# Nanobody substitutions against a Rubellimicrobium substrate-binding protein

The target is an amino acid ABC transporter substrate-binding protein from Rubellimicrobium, or possibly one domain of it.

Target sequence: MAGQGALAGLLAGLLALPASCDLPRDPHRTRDQTLGETLVVLVVAPELTADEDRTLRRLAERLEAELVLGPGDLHSAIDALRHGEVQAIAGAIPKDTPYLDEVAATNSIGREEFVILLRPGENAMLLAANRAVGDAEEERRQ

Starting nanobody (VHH), numbered sequentially like the target: QVQLQESGGGLVQAGGSLRLSCAASGSITSIDVAGWYRQAPGKQREFVAISKGRRSNYAGSVKGRFTISRDNAKNTVYLQMNSLEPEDTAVYYCNVTNERGDYWGQGTQVTVSA

Backbone model:
Amino acid sequence: MAGQGALAGLLAGLLALPASCDLPRDPHRTRDQTLGETLVVLVVAPELTADEDRTLRRLAERLEAELVLGPGDLHSAIDALRHGEVQAIAGAIPKDTPYLDEVAATNSIGREEFVILLRPGENAMLLAANRAVGDAEEERRQ
Amino acid sequence: QVQLQESGGGLVQAGGSLRLSCAASGSITSIDVAGWYRQAPGKQREFVAISKGRRSNYAGSVKGRFTISRDNAKNTVYLQMNSLEPEDTAVYYCNVTNERGDYWGQGTQVTVSA
């Protein structure tokens, strides 16, 4: 019987530290509330670019959510986004949009450098969205 | 030529109910995303309800009072509006999206009196 006893003694001393109480928490838990549900996006242009569509589909995939696109008007859509009534706004929104004081935005998308707008202060969702931007960019290059 | 025809608007007292219908005709063979929007006088058009498949989402001001539904066999979208308030007074627009494009109805007036 080879191999008994040798593994038990080598790893006993590593203790997991408790998570810090200072870790930031999203005030509305937007990512967690979207998991397995719907990702509702108001589209404020006649259509999405291929890069924007790819990004939103990758975000929905990461969240295991169904992507729901509906039309919107940017100014009124900002209010819906801030209240969590929808999860994102997209549609040829420039990275220097004047709404950045009111909402969060993803990294630049595609060669046009458009952004997707997100509920402010929701760091987990913003992180997921920015990873989806990277996924979509890698897919385009392939 | 694709056409959306809305009906069911009108005048109703506060606390009352209305059911809006939106019938799609022409080359629309299916409805992917359906929505209702409204525009009150002097205001921008706002989202009211969006539906895809069995899932729906509502503006906070109407959640619990309004219900979007559809009958795919009739190519028709509905908005059931209960417990109407004077603030619900607006022109209500149906929106339908499918693989061919994005389509809007002409709007139907809903007026809720105190």

All structures and binding effects described here are computed, and none has been measured.

## A34V

Ala34, in the nanobody's CDR1, has no steady contact with the target. Replacing it with valine is predicted to be helpful, and this variant becomes the parent.

Val34 makes no steady contact either, and the binder's Arg55 loses its salt bridge to target Glu66. The contacts do not explain the gain, though the larger side chain may help the nanobody hold its own shape.

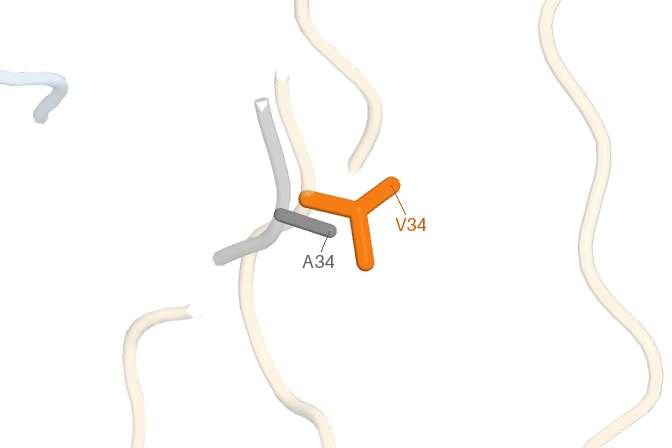
Close-up of A34V, with the old side chain gray and the new one orange; target residues are blue in the close-ups, but none is near enough to appear here. Dashes in these pictures mark polar contacts in a single prediction; the text goes by what most predictions agree on, which may be fewer bonds.

## N57Y and N95K

In the parent, Asn57 of CDR2 hydrogen-bonds to target Thr38 and rests against Val40, while Asn95 of CDR3 lies against target Pro71. With tyrosine at 57 and lysine at 95, predicted affinity falls sharply.

The variant cannot be placed reliably on the target. Tyrosine may be too bulky, or a charged lysine may suit the proline ring poorly, but the two effects cannot be separated.

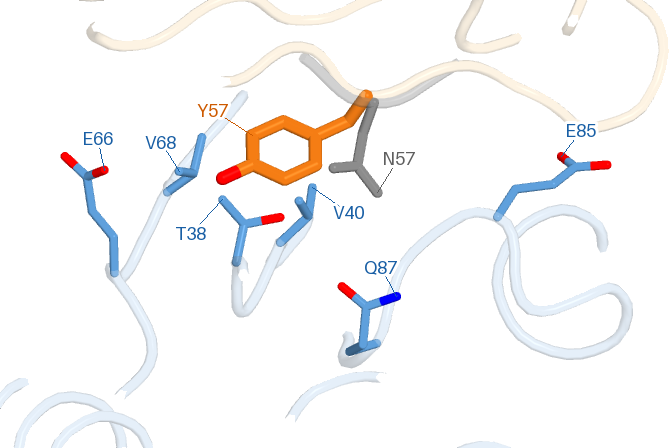
N57Y laid onto the earlier design's pose, near target Thr38, Val40, Val68 and Glu85.

## N95L

Here only Asn95, the binder residue against target Pro71, changes. Leucine is computed to be unfavorable, so asparagine stays.

The binding pose is uncertain, leaving no new contacts to read. A hydrophobic side chain might seem a natural partner for proline, but both variants that replace Asn95 fare worse, which suggests that its compact, polar amide fits this spot.

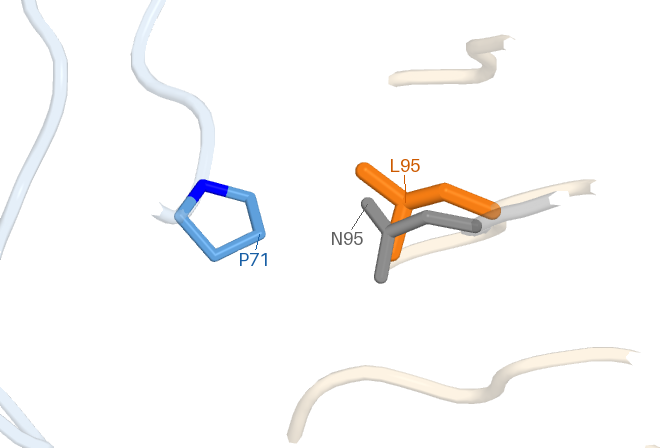
N95L beside target Pro71.

## I50N and R55Y

Both substitutions lie in CDR2. Ile50 lightly brushes target Val40, Leu42, Val68 and Gly70. Arg55 hydrogen-bonds to the backbone of target Gly36 and lies along Glu37 and Thr38. The double variant is expected to be a much weaker binder than the parent.

No dependable pose emerges. Asparagine would bring a polar group to a nonpolar patch, and tyrosine would put a rigid ring in place of a flexible, charged chain. Either could be responsible.

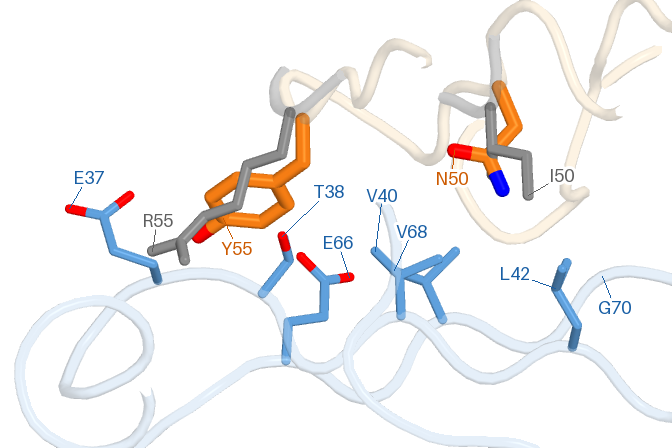
R55Y and I50N laid onto the earlier design's pose, near target Glu37, Thr38, Val40, Leu42 and Val68.

## V33I

Val33 of CDR1 makes only glancing contact with Val68 and Leu69 on a target strand. Lengthening it to isoleucine is predicted to be harmful, and the parent keeps valine.

The complex is too uncertain to show where isoleucine sits. There may be little spare room here, but the contacts do not establish that.

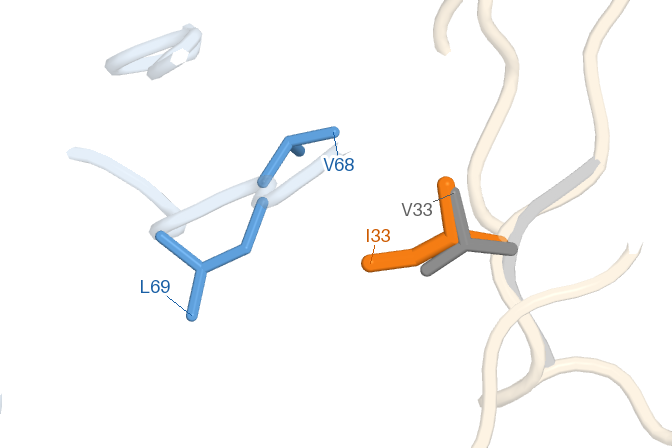
V33I next to target Val68 and Leu69.

## T97Y

Thr97, in CDR3, has no steady contact with the target. When it becomes tyrosine, predicted affinity rises substantially. The new parent carries A34V and T97Y.

Tyr97 lies across target Leu69, Gly70 and Pro71. Glycine leaves the strand's backbone exposed, and a flat aromatic ring can cover it while meeting the nonpolar side chains on either side, which probably accounts for the gain. Elsewhere, the binder's Lys52 gains a hydrogen bond to the Leu67 backbone and Arg55 recovers its salt bridge to Glu66, so the whole nanobody may be better seated.

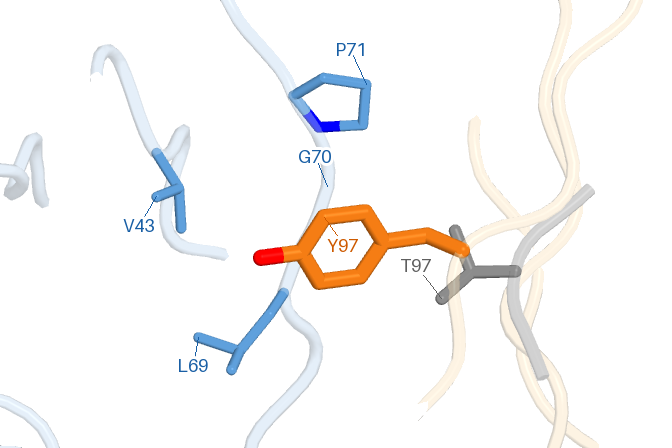
T97Y with target Val43, Leu69, Gly70 and Pro71.

## R55S and Y58N

In this parent, Arg55 forms salt bridges with target Glu37 and Glu66, hydrogen-bonds to the backbone of Gly36 and Glu37, and rests on Glu37 and Thr38. Nearby in CDR2, Tyr58 just grazes target Glu85. The combination of serine at 55 and asparagine at 58 is computed to be unfavorable and is not kept.

Ser55 makes only faint contact with Thr38, Glu66 and Val68, while Asn58 grazes Glu85 as tyrosine did. Serine seems too small to replace arginine's polar bonds with useful packing, though the change at 58 may share the cost.

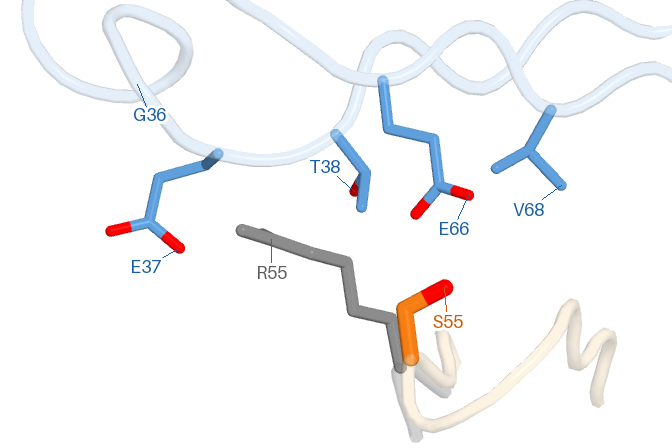
R55S near target Gly36, Glu37, Thr38, Glu66 and Val68.

## Y97L

The binder's Tyr97 covers target Leu69, Gly70 and Pro71. With leucine in its place, the variant is expected to be a far weaker binder.

Leu97 only skims those residues, and the salt bridge from binder Arg55 to Glu66 disappears. Hydrophobicity alone appears insufficient, since a branched side chain lacks the reach and flat face of the ring.

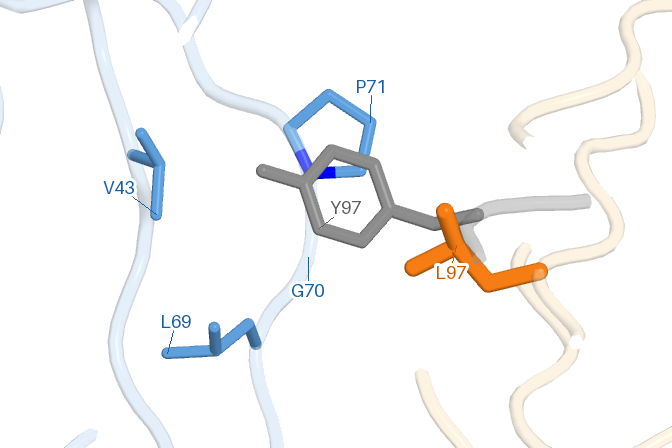
Y97L with target Val43, Leu69, Gly70 and Pro71.

## I50A

Ile50 of CDR2, in light contact with target Val40, Leu42, Val68 and Gly70, is trimmed to alanine. Predicted affinity falls steeply.

The variant has no well-defined position on the target. Isoleucine probably fills space over this nonpolar patch or supports CDR2, so light contact does not make a residue dispensable. I50N may have hurt the earlier double variant for a similar reason.

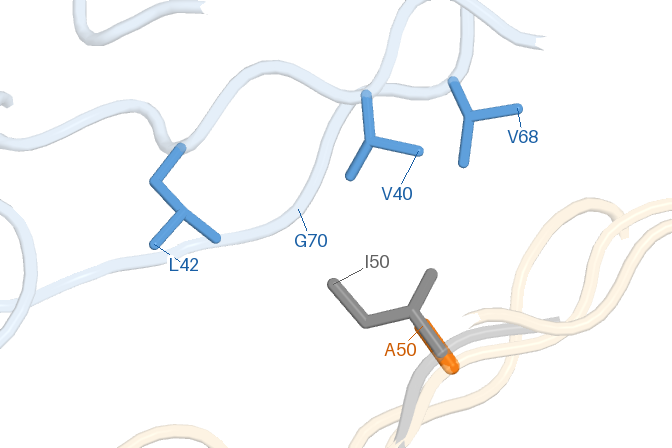
I50A laid onto the earlier design's pose, facing target Val40, Leu42, Val68 and Gly70.

## Y58P and Y97R

This variant replaces two binder tyrosines: Tyr58, at the fringe of target Glu85, and Tyr97, over Leu69, Gly70 and Pro71. The pair is predicted to be harmful, and both tyrosines stay.

Pro58 has no steady target contact. Arg97 hydrogen-bonds to the Leu69 backbone but does not reproduce the ring's packing, and the binder's Arg55 loses its salt bridge to Glu66. The lost packing is a plausible cause, although proline may also strain CDR2.

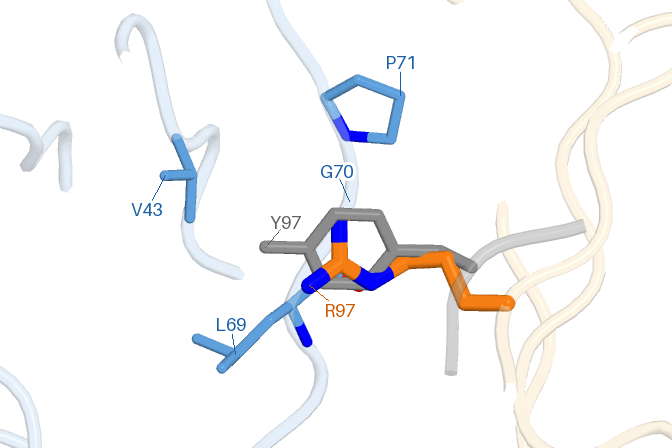
Y97R with target Val43, Leu69, Gly70 and Pro71.

## R55W and Y97L

Tryptophan replaces Arg55, the binder's link to target Gly36, Glu37, Thr38 and Glu66, while leucine replaces Tyr97 over Leu69, Gly70 and Pro71. The result is computed to be strongly unfavorable.

No trustworthy pose is found. Y97L is very costly by itself, so the loss cannot be assigned to tryptophan, which at best fails to compensate.

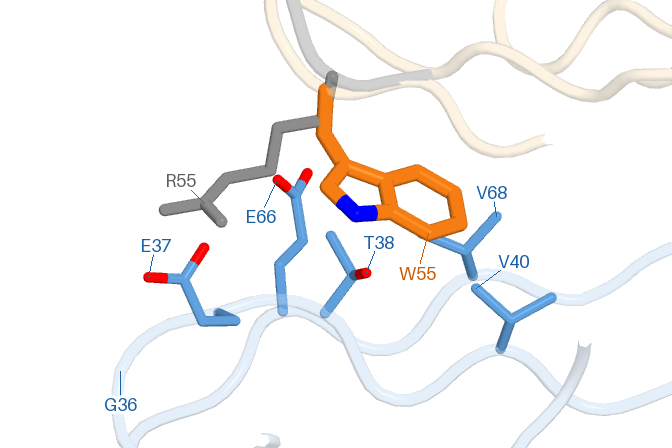
R55W laid onto the earlier design's pose, near target Glu37, Thr38, Glu66 and Val68.

## D102L

Asp102, in CDR3, sits against target Pro71. Exchanging it for leucine is predicted to be very harmful.

The nanobody's placement becomes uncertain, so contacts offer no explanation. As at position 95, leucine fails to improve on a small polar neighbor of Pro71. The polar group may help shape CDR3 or need to face solvent.

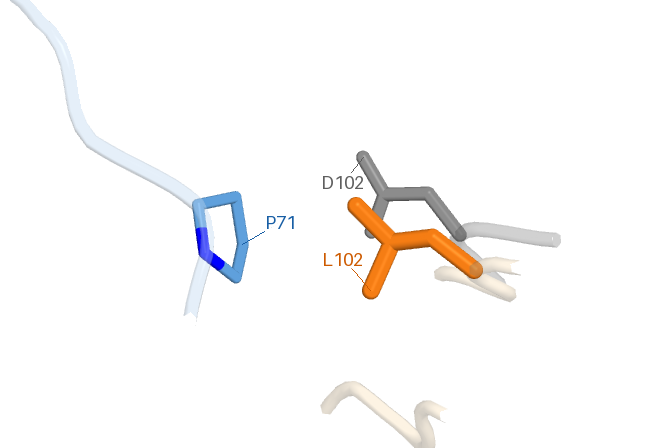
D102L laid onto the earlier design's pose, beside target Pro71.

## R55I and D102N

Isoleucine replaces Arg55, which has salt bridges to target Glu37 and Glu66 and further contacts with Gly36 and Thr38. Asparagine replaces Asp102 beside target Pro71. This variant is expected to be a stronger binder and becomes the parent, with A34V and T97Y retained.

Ile55 nestles against Thr38, Glu66 and Val68, Asn102 keeps the contact with Pro71, and the binder's Asn57 gains a hydrogen bond to the Glu85 backbone. Compact nonpolar packing may make up for exposed salt bridges, which compete with water. Asparagine also removes a charge while preserving shape and polarity. Neither substitution is tested alone, so the gain belongs to the pair.

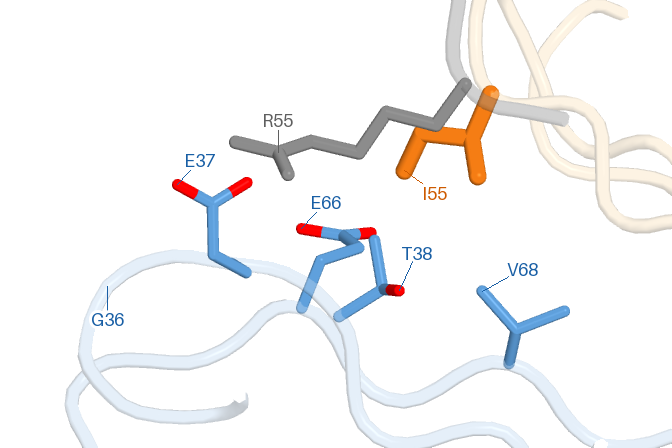
R55I among target Gly36, Glu37, Thr38, Glu66 and Val68.

## Y97T

Tyr97, still spanning target Leu69, Gly70 and Pro71, reverts to the starting threonine. Predicted affinity falls markedly.

Thr97 just reaches Pro71, and the binder's Ile55 loses its contact with Val68. The ring evidently remains important in the new parent, and may steady contacts beyond its own.

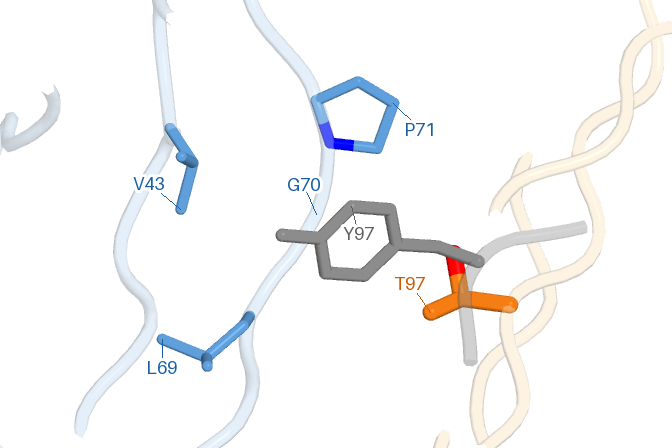
Y97T with target Val43, Leu69, Gly70 and Pro71.

## N57S

Asn57 of CDR2 now rests on target Val40 and hydrogen-bonds to the Glu85 backbone. Shortening it to serine is computed to be unfavorable.

Ser57 only brushes these residues, and binder Ile55 again slips off Val68. Serine is polar, but probably too short to provide both the packing and the hydrogen bond.

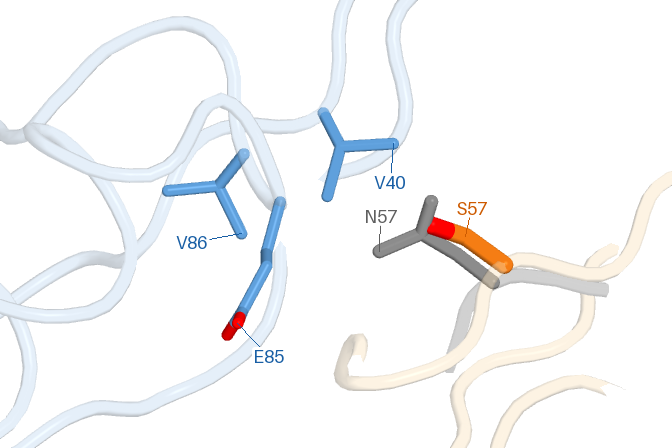
N57S near target Val40, Glu85 and Val86.

## Y58M

The binder's Tyr58 has only marginal contact with target Glu85. The methionine variant is expected to be a weaker binder, so tyrosine stays.

Met58 has no steady target contact, and binder Ile55 no longer presses on Val68. So little direct contact is lost at 58 that the effect may be indirect, perhaps through the shape of CDR2.

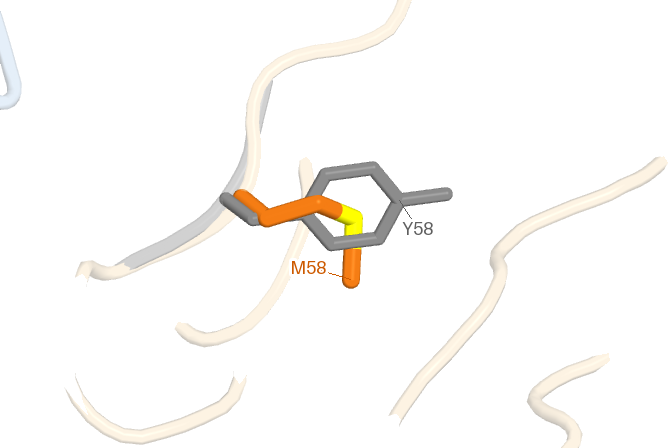
Y58M, with no target residue close enough to be drawn.

## Y97R

Arginine replaces Tyr97 over target Leu69, Gly70 and Pro71, this time as the only change to the parent. It is predicted to be highly harmful.

Arg97 lies against Leu69 but leaves Gly70 and Pro71 uncovered. The binder's Ile55 also loses Val68, and Asn102 loses Pro71. Length without an aromatic ring seems to be no substitute for tyrosine.

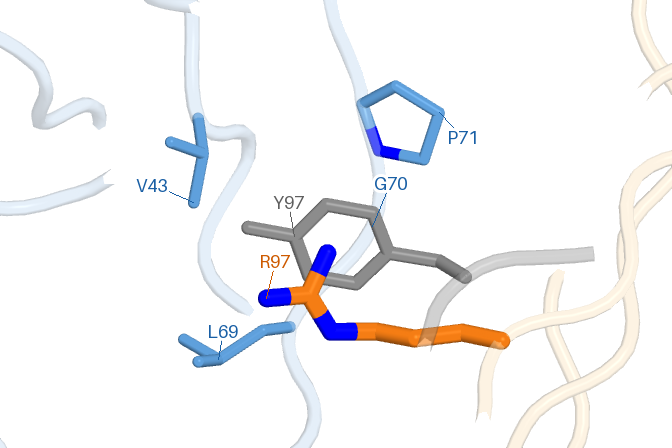
Y97R with target Val43, Leu69, Gly70 and Pro71.

## The resulting design

The best design carries A34V, R55I, T97Y and D102N. It is expected to be a much stronger binder than the starting nanobody, and its interface is predicted with confidence.

Its sequence: QVQLQESGGGLVQAGGSLRLSCAASGSITSIDVVGWYRQAPGKQREFVAISKGRISNYAGSVKGRFTISRDNAKNTVYLQMNSLEPEDTAVYYCNVYNERGNYWGQGTQVTVSA

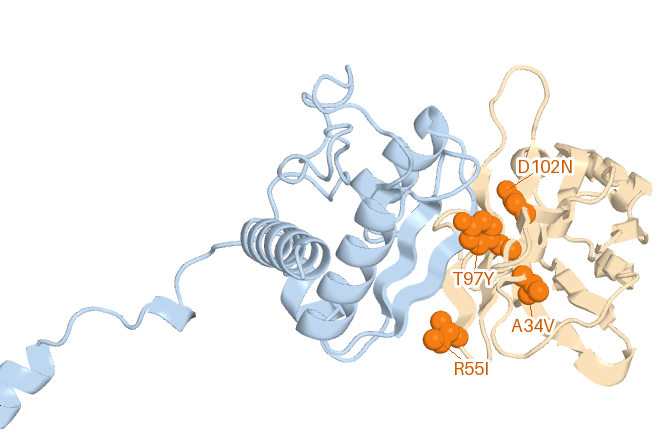
The whole final complex, with the target pale blue, the binder pale orange and the side chains that differ from the start as orange spheres.

## What the target wants from a binder

The predictions favor a binder that covers the target strand from Glu66 to Pro71. Binder Tyr37, Asn95, Tyr97, Asn102 and Trp104 gather around Pro71, with Tyr37 also hydrogen-bonding to its backbone. The clearest preference is for tyrosine at 97, where threonine, leucine and arginine all fall well short. Positions 95 and 102 favor small polar side chains, and leucine is unfavorable at both.

Toward the strand's other end, medium-sized nonpolar residues suit the surface around target Val68: binder Val33, Ile50 and Ile55, the last supported only in combination with Asn102. Binder Lys52 supplies a salt bridge to Glu66 and a hydrogen bond to the Leu67 backbone, while Asn57 spans Val40 and Glu85. Val34 and Tyr58 are favored despite little or no direct contact.

The nanobody's framework completes the modelled interface. Gln44 meets target His75, Arg45 engages Asp73 and Ser76, Phe47 rests on Ala80, Glu85 and Val86, and the Gly60 backbone hydrogen-bonds to Glu85. These positions are not varied, so their preferences remain unknown.

The predictions argue against removing the ring at binder position 97, shrinking 50 or 57, and enlarging 33. Aromatic residues at 55 appear only in strongly unfavorable pairs, so they are unpromising but untested alone.